# Substitutions in an antibody Fv against a SufE family protein

The target, a SufE family protein from Planctomycetota: MSGQLTQRIDDLAAEFAELEPRERLELLLEFSEKLPPLPPEFAEQRDQQLGRVQECQTPVYLWTDLVDGRVRIVADVAPEAPTVKGFVSILVELFSGVSPDEVLTAPGDLVQRFGLVDALGMVRMRGLQAIAHHIRRKVAAQMST

The starting Fv: VH: QVQLQESGPGLVKPSETLSLTCTVSGFSLYFYSDHWVRQAPGKGLEWLGVISSLGYTNYNTPFTSRLTISVDTSKNQFSLKLSSVTAADTAVYYCARSRIWPFAHWGQGTLVTVSS VL: EIVLTQSPDFQSVTPKEKVTITCRASQSSSAYLHWYQQKPDQSPKLLIKHASKLESGIPSRFSGSGSGTDFTLTINSLEAEDAATYYCQQSLLLSGTFGQGTKLEIK

The predicted pose of the binder on its target:
């Protein structure tokens, strides 16, 4: 399935490009409703502050690992931050089940590719980019082991 | 090319549960949602509910107490169960798939008649 | 919840005519508003997405316009094969509401 992640990113970017910037934000907020509830075993870890993405001011919890050689992401985002939650939901759906090599070779400028800079502003853009970079770093670290 | 096909019994007795399965074939894209829509004879389209690619469900308000939508990813299938049916539930039932809002892919539809 | 009201419910039309169908939404719907064609004994087919964007493979005689709460489907130079029922729809990622439909018949 080489190159499948890049194609999925391009397809989603094309969907965003068909929308006005305000409508892109609305789509992002709707993605926040698609993020599954946190499984109970991870809720205990979140309560102990495990999995916290320290680079992000918004409380974002991510657990990134490899299952049968494929990326697995479990996530939780504070309900007060629906734009961050929407973006995390997109990342979970994009990256889950793909090869680590695809994650590491895929484009890294997802906020810009989805045309979200104009809708979000620089502070939110930086936070979202930090989340995407965090996932890539966790995947890279696990390939070294 | 994504293709959808409904299957299940065409006749259901009143008070029983209507059960349908939609089989999905072809290339499956991420960011999809799977829907059930029905159309009573001579009437318009009525949206019943959805299950997302991540398993989250939402049901049209009149059906929240009777409707269950589920997915079996190992078989590329999603299902409808509508309990306590009456003659008013007689309709053609469609499955449909959306990706970022529009319902671009539809099954052929299957008629289910509720009759004693 | 949103209500979509189409007008007219029924229209008898002549080939080559310009035909206009309207959809009024109880809430603002712009990007969420789509149009479908349904011929007898067939499943619906997507014509127009996001109020005004023509779906791939649909003839250019179909167009959509409108924003906010008022939307229009236009068929320029109607053809006999366009006899069908037309639905507007508001869909979100986890919902989909249809208008009541507009049936077009050829005289």
């Amino acid at each position: 399935m080489s190159g499948q992640l890049t194609q999925r990113i391009d397809d989603l970017a094309a969907e965003f490009a068909e929308l006005e910037p305000r409508e892109r934000l609305e789509l992002l907020l709707e993605f926040s409703e698609k993020l599954p509830p946190l499984p109970p075993e991870f809720a205990e870890q979140r309560d102990q502050q495990l999995g916290r993405v320290q680079e992000c001011q918004t409380p974002v919890y991510l657990w990134t690992d490899l299952v049968d050689g494929r990326v697995r992401i479990v996530a939780d985002v504070a309900p007060e931050a629906p734009t961050v939650k929407g973006f995390v939901s997109i990342l979970v759906e994009l990256f889950s089940g793909v090869s680590p090599d695809e994650v590491l070779t895929a484009p890294g400028d997802l906020v810009q590719r989805f045309g979200l800079v104009d809708a979000l502003g620089m502070v939110r853009m930086r936070g979202l980019q930090a989340i995407a970079h965090h996932i890539r770093r966790k995947v890279a670290a696990q390939m070294s082991t | 090319q994504v293709q959808l096909q409904e299957s299940g019994p065409g006749l259901v007795k009143p008070s029983e549960t209507l059960s349908l399965t939609c089989t999905v074939s072809g290339f499956s894209l991420y960011f999809y949602s799977d829907h059930w829509v029905r159309q009573a004879p001579g009437k318009g389209l009525e949206w019943l509910g959805v299950i997302s690619s991540l398993g989250y469900t939402n049901y049209n308000t009149p059906f929240t107490s009777r409707l269950t939508i589920s997915v079996d990813t190992s078989k590329n299938q999603f299902s409808l169960k509508l309990s306590s049916v009456t003659a008013a539930d007689t309709a053609v039932y469609y499955c449909a798939r959306s990706r970022i809002w529009p319902f671009a892919h539809w099954g052929q539809g299957t008629l289910v008649t509720v009759s004693s | 919840e949103i209500v979509l009201t189409q007008s007219p419910d029924f229209q008898s039309v002549t080939p080559k005519e310009k035909v206009t169908i309207t959809c009024r939404a109880s809430q603002s719907s712009s990007a969420y508003l789509h149009w479908y064609q349904q011929k007898p004994d067939q499943s619906p087919k997507l014509l127009i997405k996001h109020a005004s964007k023509l779906e791939s493979g649909i003839p250019s005689r179909f167009s959509g316009s409108g924003s906010g709460t008022d939307f229009t489907l236009t068929i320029n130079s109607l053809e006999a094969e366009d006899a069908a029922t037309y639905y507007c729809q508001q869909s979100l990622l986890l919902s989909g509401t249809f208008g009541q439909g507009t049936k077009l018949e050829i005289k």

The site is mostly helical. Acidic target residues, including E15, E23, E26, E30 and E93, lie among nonpolar L12, L19, L27, F31 and L94 and basic R8 and K34. Binder residues are marked heavy or light, and numbering is sequential along each chain. All structures and changes in binding here come from computation, not experiment. Each design is built on, and compared with, the best so far, called the incumbent.

1. Problem: What does heavy Y30K do in CDR-H1? Solution: It comes out far behind in the prediction. The tyrosine lies against target R8 and hydrogen-bonds to it. With lysine, the binder cannot be placed reliably, so the cause is uncertain.

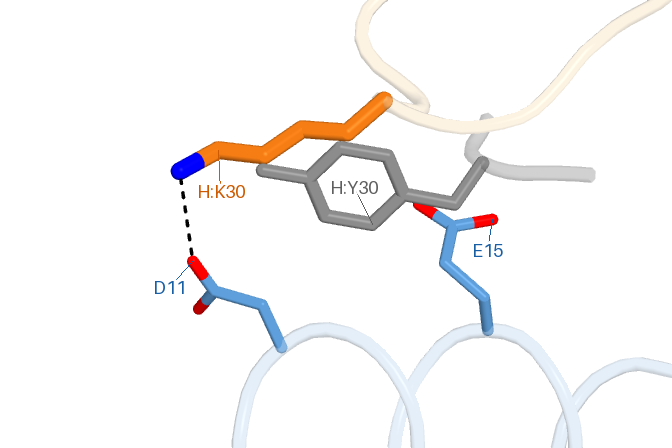
Heavy Y30K near target D11 and E15, with the old binder overlaid on the new pose, the old side chain gray, the new orange and target residues blue. Dashes in these pictures mark polar contacts in a single prediction; the discussion ignores those that don't recur across predictions.

2. Problem: How does heavy W101R fare in CDR-H3? Solution: The prediction puts it ahead, making it the incumbent. Tryptophan touches target L19, L27 and E30 and hydrogen-bonds to E30. Arginine keeps the L27 contact and forms a salt bridge with E30, so charge pairing plausibly helps.

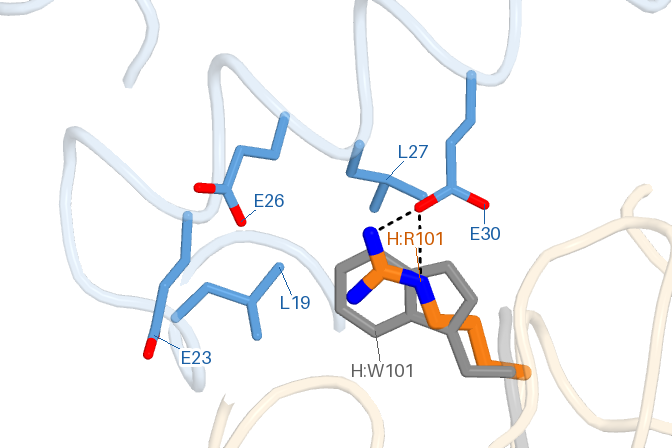
Heavy W101R with target L19, E23, E26, L27 and E30.

3. Problem: What follows from light L93F in CDR-L3? Solution: This design falls far behind in the prediction. Both side chains meet target L27, E30, F31 and K34, but the backbone hydrogen bond to E30 disappears, as does the bond from light Y32 to target E26. The larger ring may displace the loop.

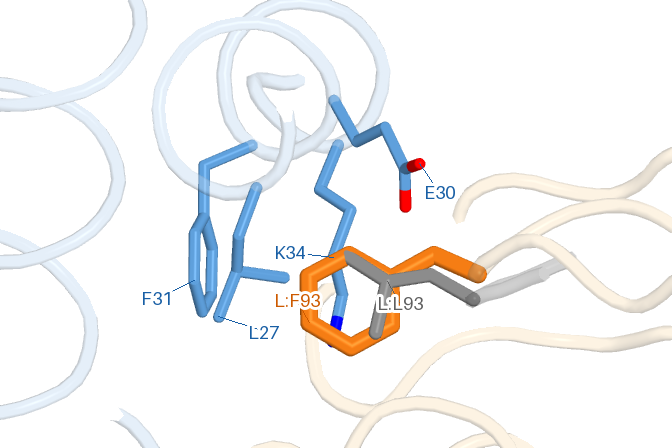
Light L93F with target L27, E30, F31 and K34.

4. Problem: Where does light H50W, in CDR-L2, place? Solution: It is predicted to come out behind. Either ring rests on target L19, so the extra bulk gains no partner, while heavy L29 loses touch with target D11. These contacts offer no clear explanation.

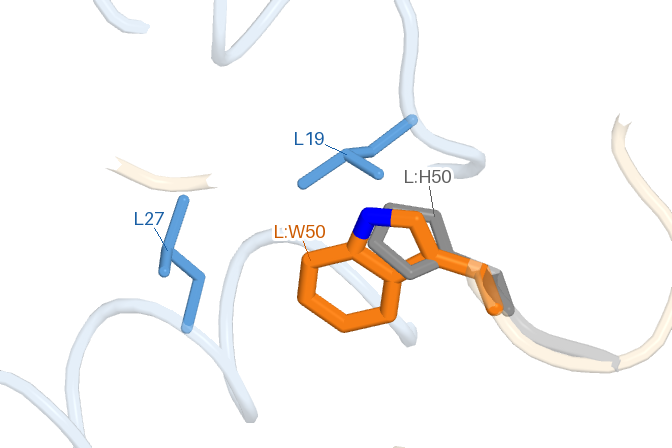
Light H50W near target L19 and L27, with the old binder overlaid on the new pose.

5. Problem: What is the effect of light S29Y in CDR-L1? Solution: The prediction is about level, and the incumbent stays. Serine only grazes target E26, and tyrosine finds no lasting partner, suggesting a peripheral position.

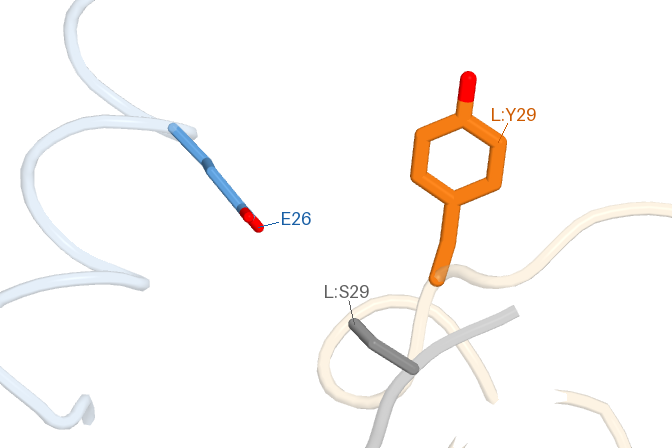
Light S29Y with target E26.

6. Problem: How does light S30G, in CDR-L1, compare? Solution: It lands far behind in the prediction. Serine hydrogen-bonds to target E23, whereas the glycine design has no dependable modelled position. Losing the hydroxyl or loosening the loop could be responsible.

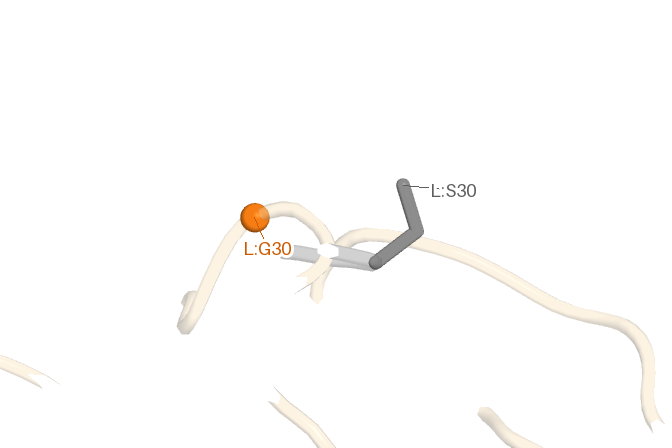
Light S30G, with the old binder overlaid on the new pose.

7. Problem: What happens with light Y32R in CDR-L1? Solution: It comes out ahead in the prediction and becomes the incumbent. A hydrogen bond to target E26 gives way to a salt bridge with E30. This acidic patch appears to welcome a second arginine alongside heavy R101.

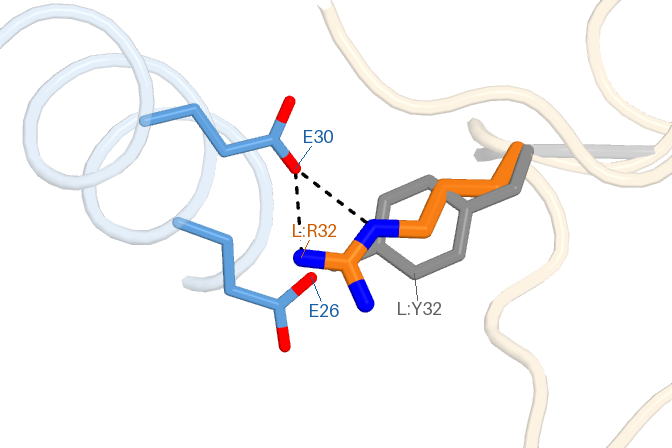
Light Y32R with target E26 and E30.

8. Problem: What do heavy I100V in CDR-H3 and light S29T do together? Solution: The pair is behind in the prediction. Isoleucine reaches target E15 and L27, the shorter valine only L27, and threonine makes no stable contact. The binder also shifts, separating heavy R101 from target L27. Reduced packing may matter, but neither substitution is tested alone.

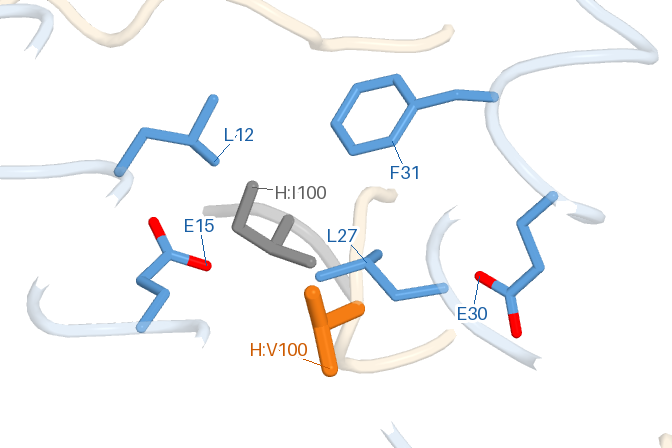
Heavy I100V with target L12, E15, L27, E30 and F31.

9. Problem: How do heavy L54W in CDR-H2 and light A31M in CDR-L1 fare? Solution: The prediction leaves them far behind. Leucine touches target K34 and E93, while tryptophan spreads along K34 to P37. Methionine adds target L19 to alanine's E23 contact. Despite this extra packing, heavy S53 loses its hydrogen bonds to target K34 and E93, a possible cost of the pair.

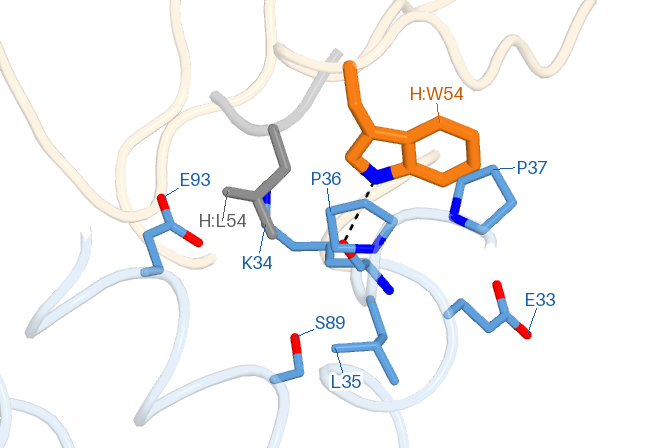
Heavy L54W with target E33 to P37, S89 and E93.

10. Problem: What does light R32F change? Solution: It drops far behind in the prediction. Phenylalanine leans on target E23 but cannot replace arginine's salt bridge with E30. A ring with neither charge nor a hydrogen-bond donor seems poorly suited to these glutamates.

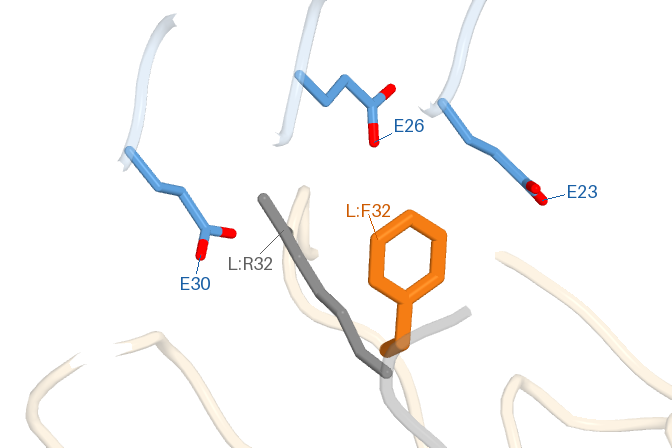
Light R32F with target E23, E26 and E30.

11. Problem: Where does heavy L54R with light L93I place? Solution: Behind the incumbent, according to the prediction. Isoleucine preserves light L93's contacts, including the backbone bond. Arginine only brushes target K34 and E93, where heavy L54 packs, and heavy S53 loses its bond to K34. A looser CDR-H2 is a plausible cause, though the substitutions are not separated.

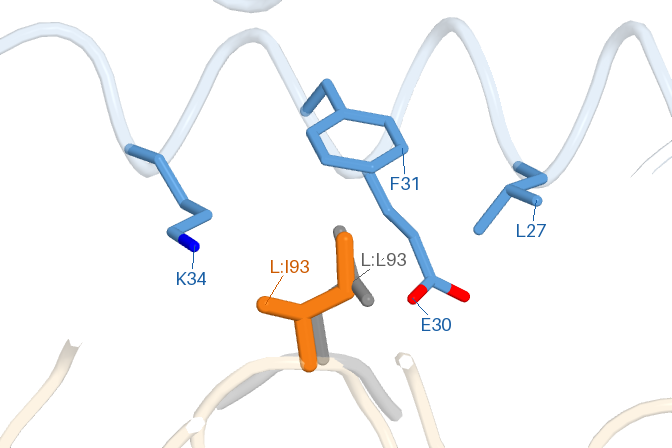
Light L93I with target L27, E30, F31 and K34.

12. Problem: What comes of heavy F31S in CDR-H1 with light L93Y? Solution: The design comes out far behind in the prediction. Serine hydrogen-bonds to target E93 but gives up phenylalanine's packing against target L12, F31, I90 and L94. Tyrosine also bonds to E93, while losing leucine's contacts with target L27 and E30. These polar bonds apparently cannot repay the lost nonpolar packing.

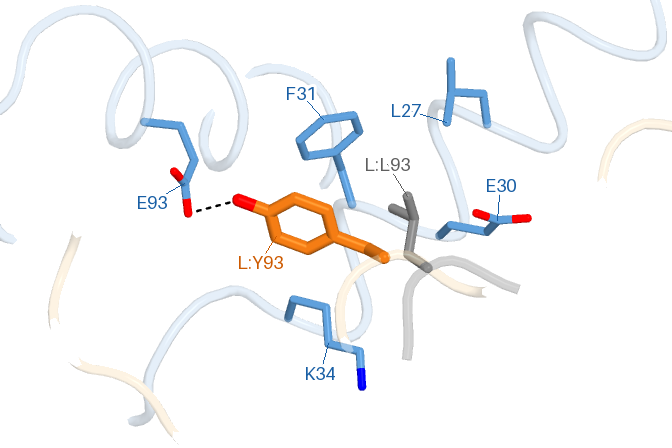
Light L93Y with target L27, E30, F31, K34 and E93.

13. Problem: How does heavy R101Y compare? Solution: It runs roughly even in the prediction, so arginine stays. Tyrosine lies against target E30, without arginine's salt bridge or L27 contact, and light H50 regains target L19. With light R32 already pairing with E30, a second charge may be dispensable.

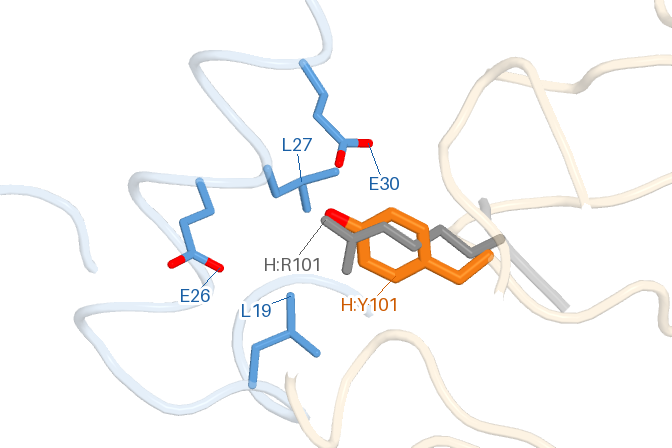
Heavy R101Y with target L19, E26, L27 and E30.

14. Problem: What do heavy L29F in CDR-H1 and light G96S in CDR-L3 do? Solution: They move ahead in the prediction, and both enter the incumbent. Leucine has no lasting target contact, whereas phenylalanine lies against target D11 and E15. Neighboring heavy Y30 gains a hydrogen bond to the backbone of target E93. Light position 96 has no stable contact either way, so the ring offers the more visible explanation, but serine could help indirectly.

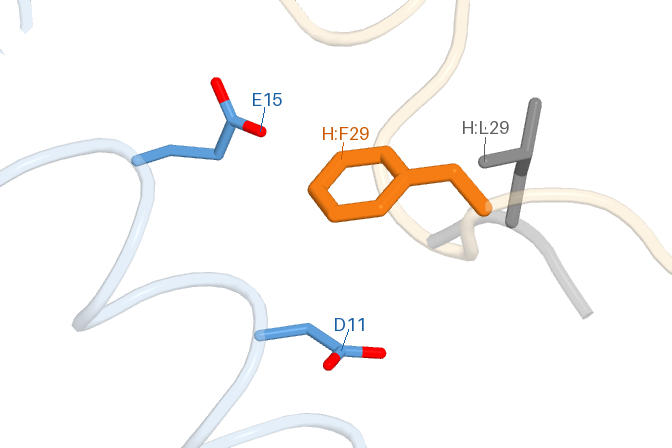
Heavy L29F with target D11 and E15.

15. Problem: What results from heavy L54I with light R32Y? Solution: The prediction puts this design far behind. Isoleucine keeps target P36 but loses K34 and E93, and tyrosine trades the salt bridge with target E30 for a hydrogen bond to E26. Design 7 suggests that the latter exchange is costly, and the lost packing may add to it.

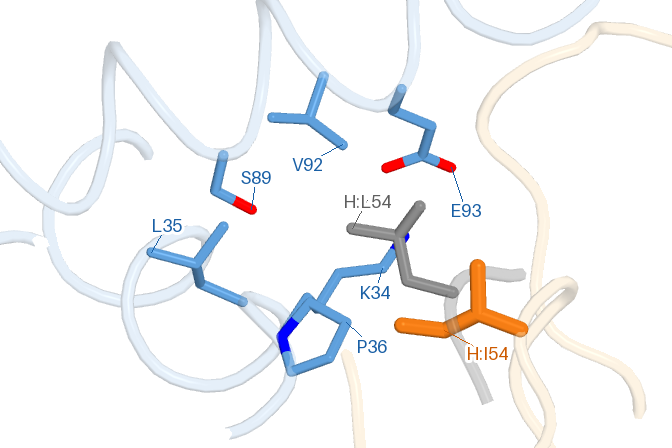
Heavy L54I with target K34, L35, P36, S89, V92 and E93.

16. Problem: How do heavy F31G and light L92Y, in CDR-L3, fare? Solution: They come out behind in the prediction. Tyrosine touches target E30 just as leucine does. Glycine merely skims target K34 and E93, abandoning phenylalanine's contacts with target L12, F31 and L94. That loss is the likelier cause, although it is not isolated.

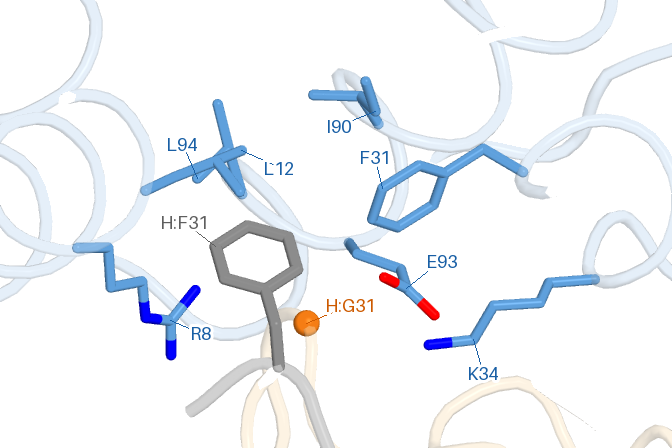
Heavy F31G with target R8, L12, F31, K34, I90, E93 and L94.

The best design overall is design 14, which carries heavy L29F and W101R with light Y32R and G96S. It comes out far ahead of the start in the prediction, and its interface is modelled with confidence.

Its sequence: VH: QVQLQESGPGLVKPSETLSLTCTVSGFSFYFYSDHWVRQAPGKGLEWLGVISSLGYTNYNTPFTSRLTISVDTSKNQFSLKLSSVTAADTAVYYCARSRIRPFAHWGQGTLVTVSS VL: EIVLTQSPDFQSVTPKEKVTITCRASQSSSARLHWYQQKPDQSPKLLIKHASKLESGIPSRFSGSGSGTDFTLTINSLEAEDAATYYCQQSLLLSSTFGQGTKLEIK

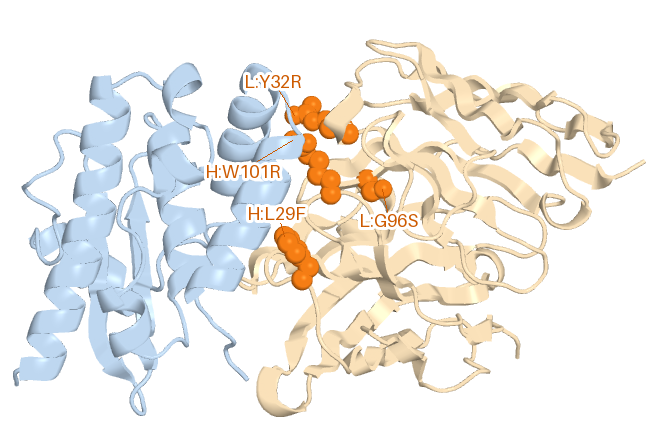
The final complex, with the target pale blue, the binder pale orange and side chains that differ from the start as orange spheres.

Against this target, the predictions favor positive charge facing the glutamates. Target E30 pairs with light R32 and heavy R101, although tyrosine serves about equally at heavy 101 once light R32 is present. Heavy R99 and light K49, both untested, pair with target E15 and E18, respectively.

They also favor nonpolar side chains that fit closely: heavy F31 against target L12, F31 and L94, heavy I100 and light L93 against target L27, and heavy L54 beside target K34. Heavy F29, favored together with light S96, extends the interface to target D11. Much of this evidence comes from paired substitutions.

Finally, the predictions favor keeping the hydrogen-bonding side chains of heavy Y30 and light S30, and avoiding aromatic rings at light 32 and 93, tryptophan at light 50 and, more tentatively, tiny residues at heavy 31 or replacements for heavy L54.